Side-chain changes in a minibinder against a DUF2059 protein

The target is a DUF2059 domain-containing protein from Proteiniphilum sp. X52, possibly just one domain of it. The site is mostly helical, rich in methionine and leucine, and dotted with charged side chains. The binder has 63 residues and meets it with two helices.

Target sequence: MIMKKLFLLSILTIAFTASVVAQDKLSDIKHLLELINSEQMSQNMLNAMIPALKQQIASQVKENSAKEKIDKMMDALTNEMMEEVKELTHKLNSVELVNIYDKHFTQEEIKDLIEFYESPTGKKILVKSPEIAQELMNVMMIKYMPEFQMNLNKRFEELKQ

Starting binder sequence: MTPEEKEKEIIRRLRKASRKWVVLAVAAVISGNEVLMALVGYEGYQTFGEFAKELAKVAEEEE

Here is the predicted structure of the unmutated complex.
């Protein structure tokens, strides 16, 4: 009877300790995802695109009243997209990515990632990533996408046959 | 179709395209892949640019 109670207490202590360790790991993962801040990076990507689109539209529309109407519509659409980014990234970062990272990384590896992103180089990568993507997009748009689009259209016409 | 009906249909298609683009943009950002971010950015620029041209054309028809 006494030996059975001690065994049960040992099992409960082990289960409680494992639960506390698991909670610490999940907290570390959430901290890592906050450092990465994919919501802000996604919003920055959207904000970088809008001024270029407005300038392109302005060059194609002569009537000031039509230009103003389109600008207001694009601003409203941008606001809707910003809210959708916020909602989607919140769901992904609070539940889905936490669970995925918990499955694929140990807590020590999560802490290594945190240390990296808190370093000067890690911070720089996060800040520079949208700019690097923008520069690459410009290169692709000017140098490579016209030829790619031409080749794709040719293959599409061949499939109609 | 009237210009107003054309405009509403363009806006409906634009909102549908924007929701799809948001999903792709967030996925690209979460992946940490600048090439994928650039491809999604390029697709957005092309898609929203075409819708803006369609809206401008309808707006000028109302003159």
């Amino acid at each position: 009877m006494i030996m059975k109670k001690l065994f049960l207490l040992s099992i409960l202590t082990i289960a409680f300790t494992a639960s506390v360790v698991a909670q610490d790991k999940l907290s570390d993962i959430k901290h890592l995802l906050e450092l990465i801040n994919s919501e802000q990076m996604s919003q920055n990507m959207l904000n970088a695109m809008i001024p270029a689109l407005k300038q392109q539209i302005a060059s194609q529309v002569k009537e000031n009243s039509a230009k103003e109407k389109i600008d207001k519509m694009m601003d409203a659409l941008t606001n809707e997209m910003m809210e959708e980014v916020k909602e989607l990234t919140h769901k992904l970062n609070s539940v889905e990515l936490v669970n995925i990272y918990d499955k694929h990384f140990t807590q020590e590896e999560i802490k290594d990632l945190i240390e990296f992103y808190e370093s000067p180089t890690g911070k720089k990568i996060l800040v520079k990533s949208p700019e690097i993507a923008q520069e690459l997009m410009n290169v692709m748009m000017i140098k490579y996408m016209p030829e790619f689009q031409m080749n794709l259209n040719k293959r599409f016409e061949e499939l109609k046959q | 179709m009237t210009p107003e009906e054309k405009e509403k249909e363009i806006i409906r298609r634009l909102r549908k395209a924007s929701r799809k683009w948001v999903v792709l943009a967030v996925a690209a950002v979460i992946s940490g892949n600048e090439v994928l971010m650039a491809l999604v950015g390029y697709e957005g620029y092309q898609t929203f640019g075409e819708f803006a041209k369609e809206l401008a054309k309808v707006a000028e028809e109302e003159e």

Every structure and effect described here comes from a computer model, and none is measured. Each trial changes the binder, starting from the best design so far, and is compared with that design.

Would the Y45->H variant be expected to bind less well than the starting design?

Prediction: No, about as well. On the binder's second helix, Y45 rests against the target's A52 and M141, whereas the smaller histidine only grazes that area. The tyrosine's contacts therefore seem dispensable. The starting design stays.

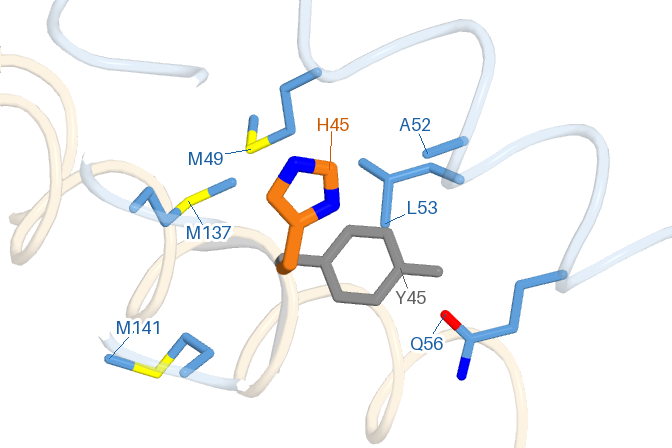
Y45->H near the target's M49, A52, L53 and M141, with the old side chain gray, the new one orange and target residues blue. Each close-up shows one of several predicted models, with close polar atoms joined by dashes; only those that persist from model to model count as bonds in the text.

Would G41->L, Y45->M and K53->L together be a gain or a loss for predicted binding?

Prediction: A gain. Glycine 41 has no side chain to offer, but leucine reaches the target's M45 and A133. Methionine at binder position 45 gives up target M141 and lies against M49, A52 and L53. Position 53, like its neighbors in this trial on the second helix, hardly engages the target as lysine or leucine. Burying more nonpolar surface plausibly helps, though no single change can take the credit. All three are carried forward.

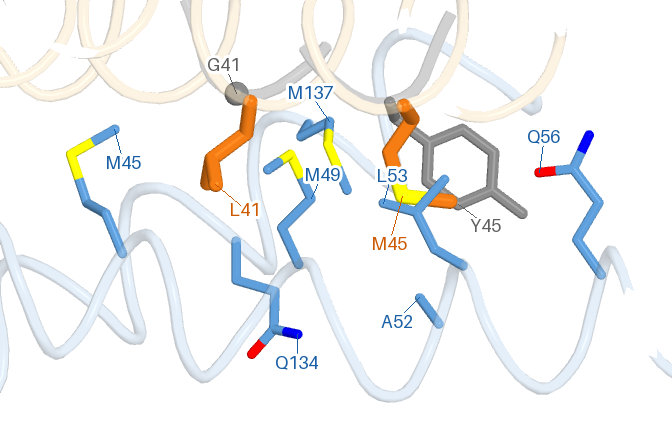
Y45->M and G41->L among the target's M45, M49, A52, L53, Q134 and M137.

Does S18->W improve the modelled fit at the interface?

Prediction: No, binding becomes far worse. Serine 18, on the first helix, sits against the target's L77 and M81. Tryptophan reaches I50, L53, M74 and L77, but the binder shifts, and its W21 loses target L46 and M81. The ring probably needs more room than the original pose allows, so the serine stays.

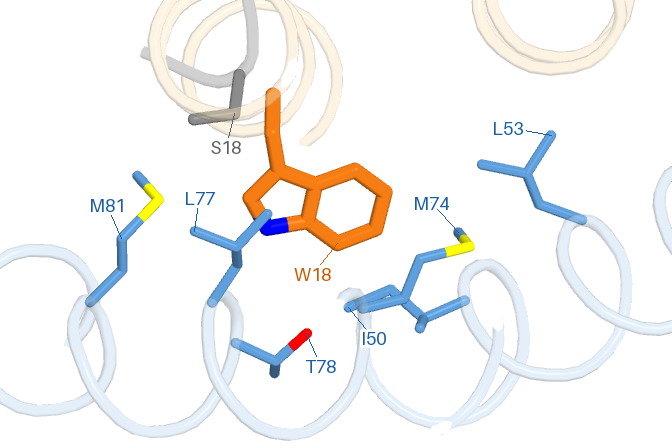
S18->W beside the target's I50, L53, M74, L77 and M81.

Does L53->I weaken or strengthen the binder's predicted grip?

Prediction: Neither, the grip is essentially unchanged. The binder's leucine brushes target Q60 and V61, while isoleucine settles against F156 and L159. Those nonpolar partners look suitable, and the contacts do not explain why they bring no benefit. Leucine is retained.

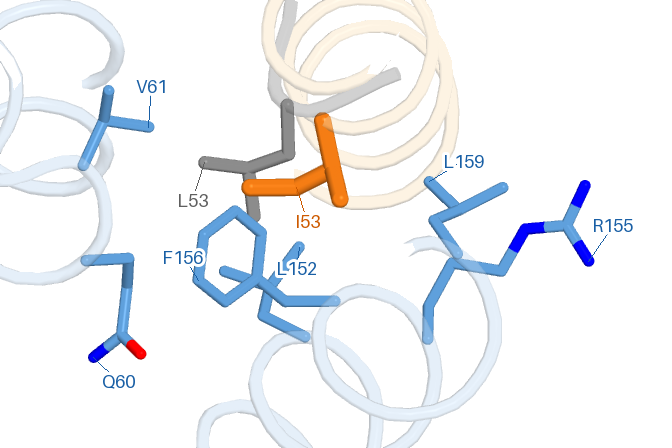
L53->I with the target's Q60, V61, F156 and L159.

Would the L14->A variant be expected to bind less well than the best design so far?

Prediction: No, it would bind better. Leucine 14, on the first helix, presses against the target's M73 and L77, which alanine scarcely reaches. Elsewhere, binder I11 meets M73, R15 lies against E80, and E50 forms a salt bridge with R155, although binder S18, W21 and F48 give up some contact. A smaller side chain may let the helices settle more comfortably. A14 is carried forward.

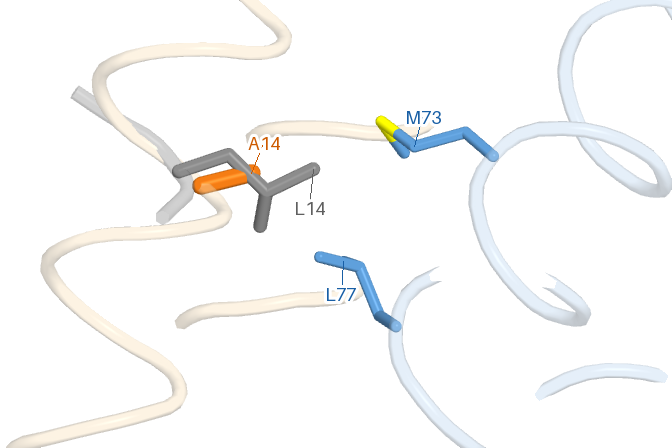
L14->A facing the target's M73 and L77.

Would A59->D be a gain or a loss in the model?

Prediction: Neither one. Late in the second helix, A59 touches target A66. Aspartate adds hydrogen bonds to S65 and the backbone of A66, plus a salt bridge with K69. Polar groups must shed water to pair up, and that cost may cancel the benefit. Alanine stays.

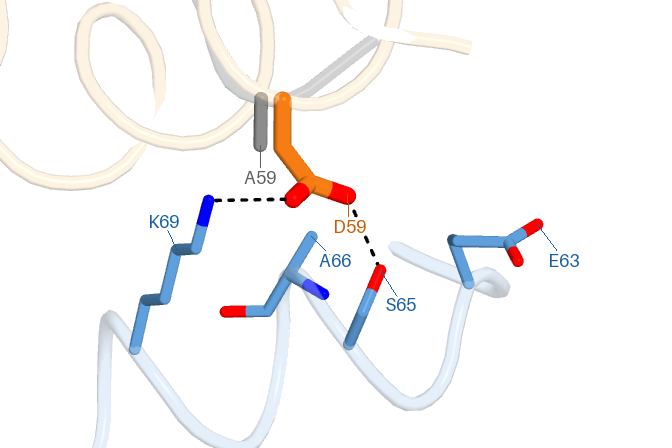
A59->D near the target's S65, A66 and K69.

Does K57->E improve the predicted complementarity?

Prediction: No, binding is unchanged. Lysine and glutamate both lean on the target's L159, presumably through their carbon stems, so the sign of the charge seems to matter little. Binder E50 loses some packing against R155. The change is not kept.

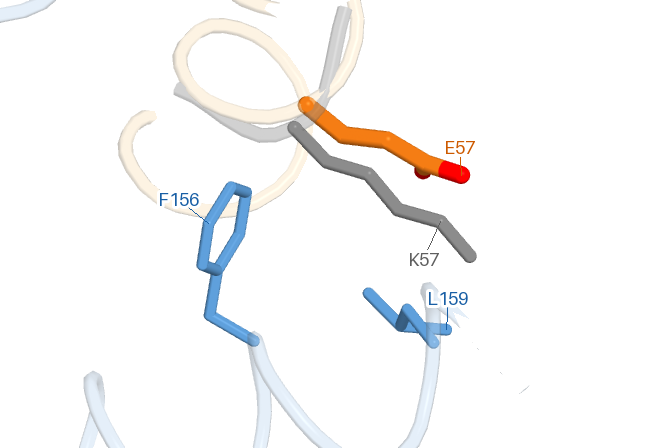
K57->E beside the target's F156 and L159.

Do E7->L, V22->A and L41->M weaken or strengthen the computed grip?

Prediction: Neither, it is much the same. Near the start of the first helix, L7 trades the salt bridge with target K69 for contact with M73. A22 leaves M81 and E84, keeps V85 and picks up L88. The binder's new M41 still touches target M45 and Q134, exchanging A133 for M49 and M137. Binder R15 also pairs with E84. Gains and losses may offset one another, and none of the changes is kept.

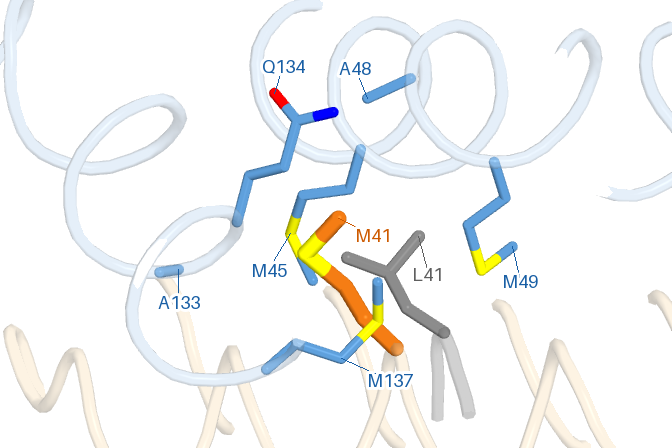
L41->M among the target's M45, M49, A133, Q134 and M137.

Would the I11->Y variant bind less well in the model than the best design so far?

Prediction: No, about as well. Isoleucine and tyrosine both lie against target M73, and binder A14 now meets L77. This spot on the first helix apparently has room for a ring without rewarding it. Isoleucine remains.

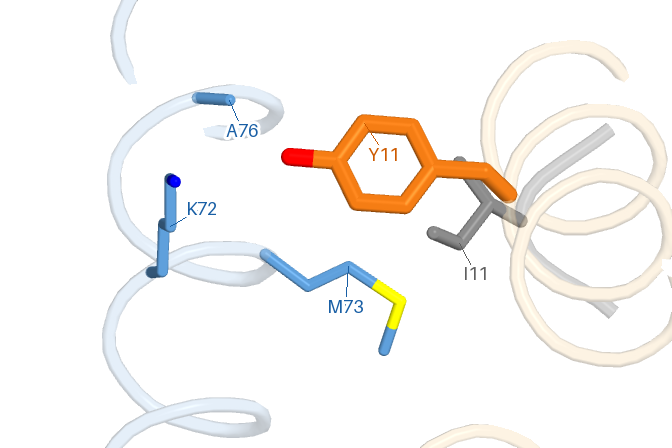
I11->Y next to the target's K72, M73 and A76.

Would E7->S, A25->G and L53->M be a gain or a loss for modelled binding?

Prediction: A large loss. Serine 7 gives up the salt bridge with target K69, and glycine 25 loses alanine's contact with target M45. Binder L53, which in the best design so far rests against L152 and R155, becomes a methionine facing I57, Q60 and F156. Binder S18 and V22 both leave M81. Glycine is a reasonable suspect, since it removes packing and tends to destabilize helices, but it is not tested alone. All three changes are dropped.

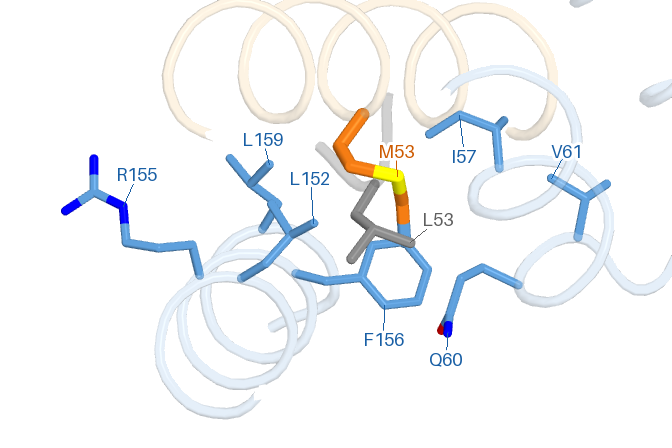
L53->M amid the target's I57, Q60, L152, R155 and F156.

Do S18->I, V22->I and V26->N improve the computed fit?

Prediction: No, binding worsens sharply. Along the first helix, I18 keeps target M81, while I22 leaves M81 and reaches L88. N26 forms hydrogen bonds with S38 and N93 but loses valine's contact with L88. Binder V29 also comes away from target S42 and M45. Added bulk, a polar group in a largely nonpolar patch, or both could be responsible. The earlier residues stay.

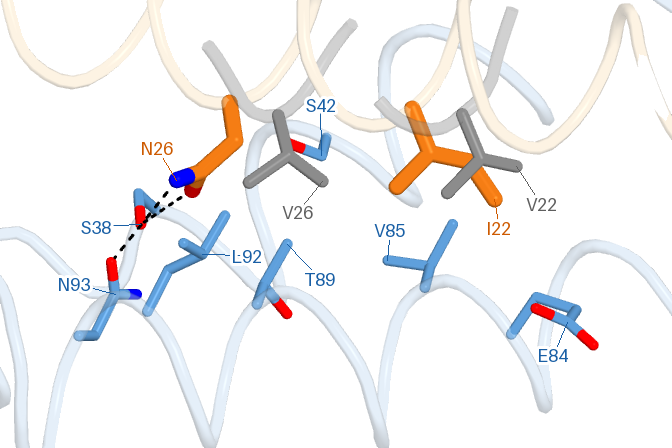
V22->I and V26->N with the target's S38, E84, V85, T89 and N93.

Do R15->F, F51->L and L55->N weaken or strengthen the predicted hold on the target?

Prediction: They weaken it. Phenylalanine 15 lies against target A76, L77 and E80 but cannot make arginine's salt bridge, though binder R19 now pairs with E80. On the second helix, position 51 only skims M73 with either side chain, and N55 loses leucine's contact with I70. Asparagine is probably a poor match for that greasy surface, but its share of the loss is unknown. None is kept.

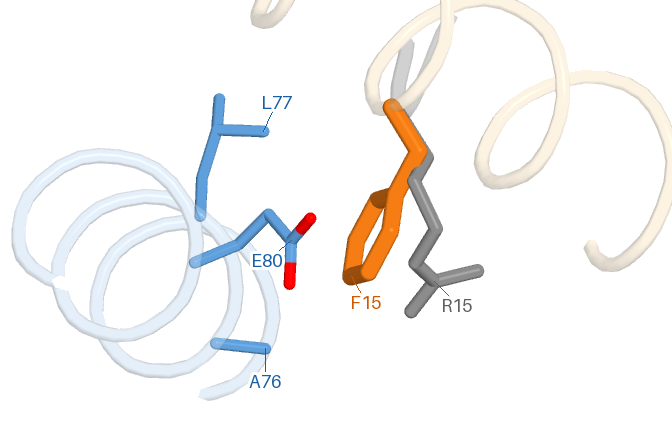
R15->F against the target's A76, L77 and E80.

Would a variant with A14->E, R15->M and A56->V be expected to bind less well than the best design so far?

Prediction: Yes, far less well. E14 puts a charge against the target's nonpolar L77, and M15 touches E80 without the salt bridge. On the second helix, V56 keeps V61 and adds I70. Meanwhile binder W21 and A25 both lose target M45. Harm from a larger residue at 14 would fit the earlier gain with alanine, but these changes cannot be separated. The best design so far stands.

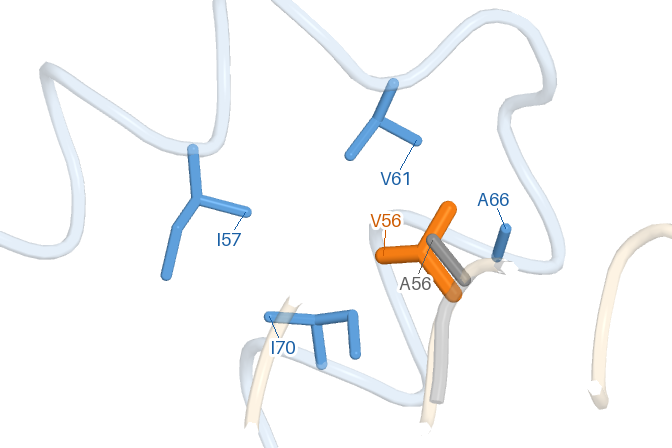
A56->V near the target's I57, V61, A66 and I70.

Would M45->S be a gain or a loss for computed binding?

Prediction: Neither one. The binder's methionine covers target M49, A52 and L53, while serine makes only glancing contact. Binder K57 gains a hydrogen bond to the backbone of L159. Together with the histidine result, this suggests that position 45 contributes little, and that the earlier three-change gain may owe more to its other members. Methionine stays.

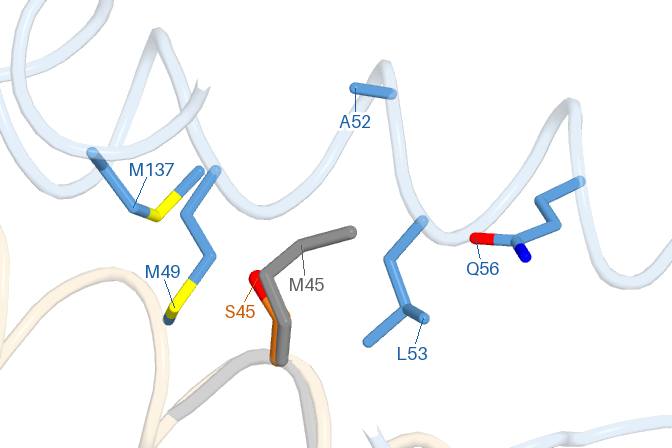
M45->S facing the target's M49, A52 and L53.

Do A38->K, L41->V and E50->D improve complementarity in the model?

Prediction: No, binding worsens. On the second helix, A38 nestles among target A133, L136 and M137, whereas lysine lies against M140. V41 leaves target M45, A133 and Q134 for M49, M141 and M145, and D50 preserves the salt bridge with R155. The whole binder shifts, pulling its W21 and A25 off target M45. A long, charged residue may not fit alanine's niche, though the shorter valine could also contribute. These changes are set aside.

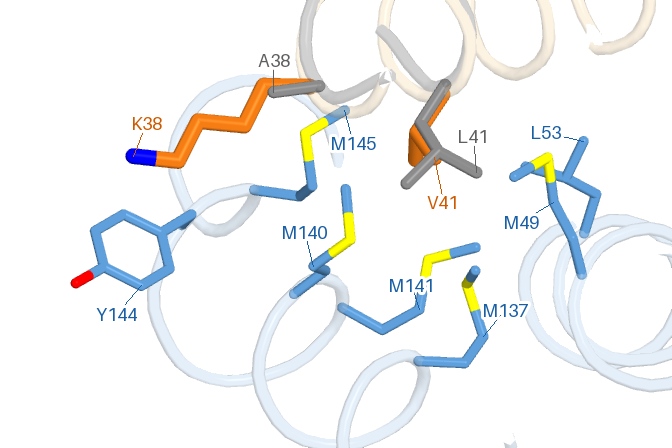
L41->V and A38->K near the target's M49, M137, M140, M141 and M145, with the old binder laid onto the new pose.

Do S18->A, K57->E and E62->K weaken or strengthen the expected grip?

Prediction: Neither, it is essentially unchanged. A18 keeps target M81, and E57 again keeps L159. Near the binder's end, K62 replaces a salt bridge with a like charge close to target K69. The lack of a net penalty suggests that this pairing is minor and that serine's hydroxyl at 18 is not essential. The changes are not kept.

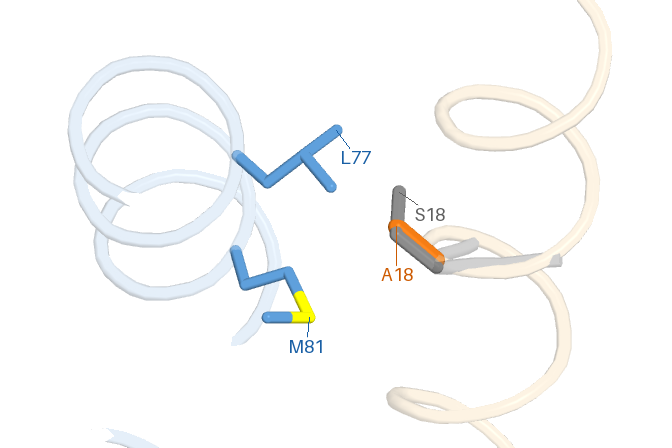
S18->A beside the target's L77 and M81.

The best design overall carries L14->A, G41->L, Y45->M and K53->L. It is predicted to bind far better than the starting design, and its interface is modelled with confidence.

Final binder sequence: MTPEEKEKEIIRRARKASRKWVVLAVAAVISGNEVLMALVLYEGMQTFGEFALELAKVAEEEE

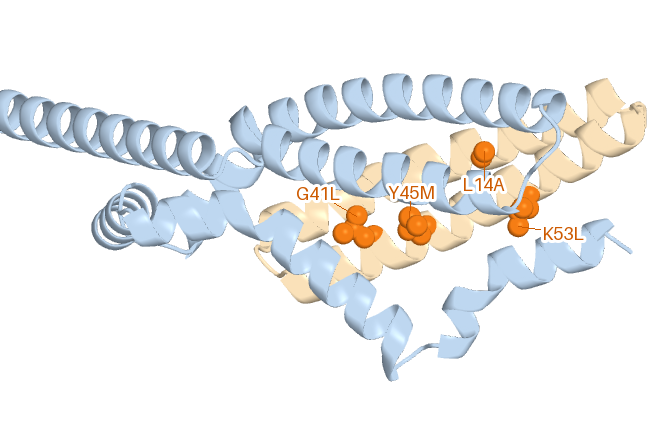
The final complex, with the target pale blue, the binder pale orange and side chains that differ from the start as orange spheres.

So what does this target want? The predictions favor a broad nonpolar face that fits without crowding. On the binder's first helix, W21, V22, A25, V26, V29 and I30 cover the target's M45, M49, M81, L88, L92 and their neighbors. On the second, A38, L41 and Y42 meet the region around target A133 and M137, while F48 and L55 meet L77, I70 and M73. Most of these roles are inferred from contacts rather than isolated changes.

The models favor small side chains at binder positions 14 and 18, and leucine or methionine at 41. Positions 11, 45, 57 and 59 tolerate the alternatives tried. The best design pairs binder R15 with target E80 and binder E50 with R155, but an extra salt bridge to K69 brings no predicted gain.

The clearest thing to avoid is a bulky ring at binder position 18. With less certainty, because they come in groups, the predictions also disfavor glycine at 25, asparagine at 26 or 55, a charge at 14 or 38, and losing the arginine at 15.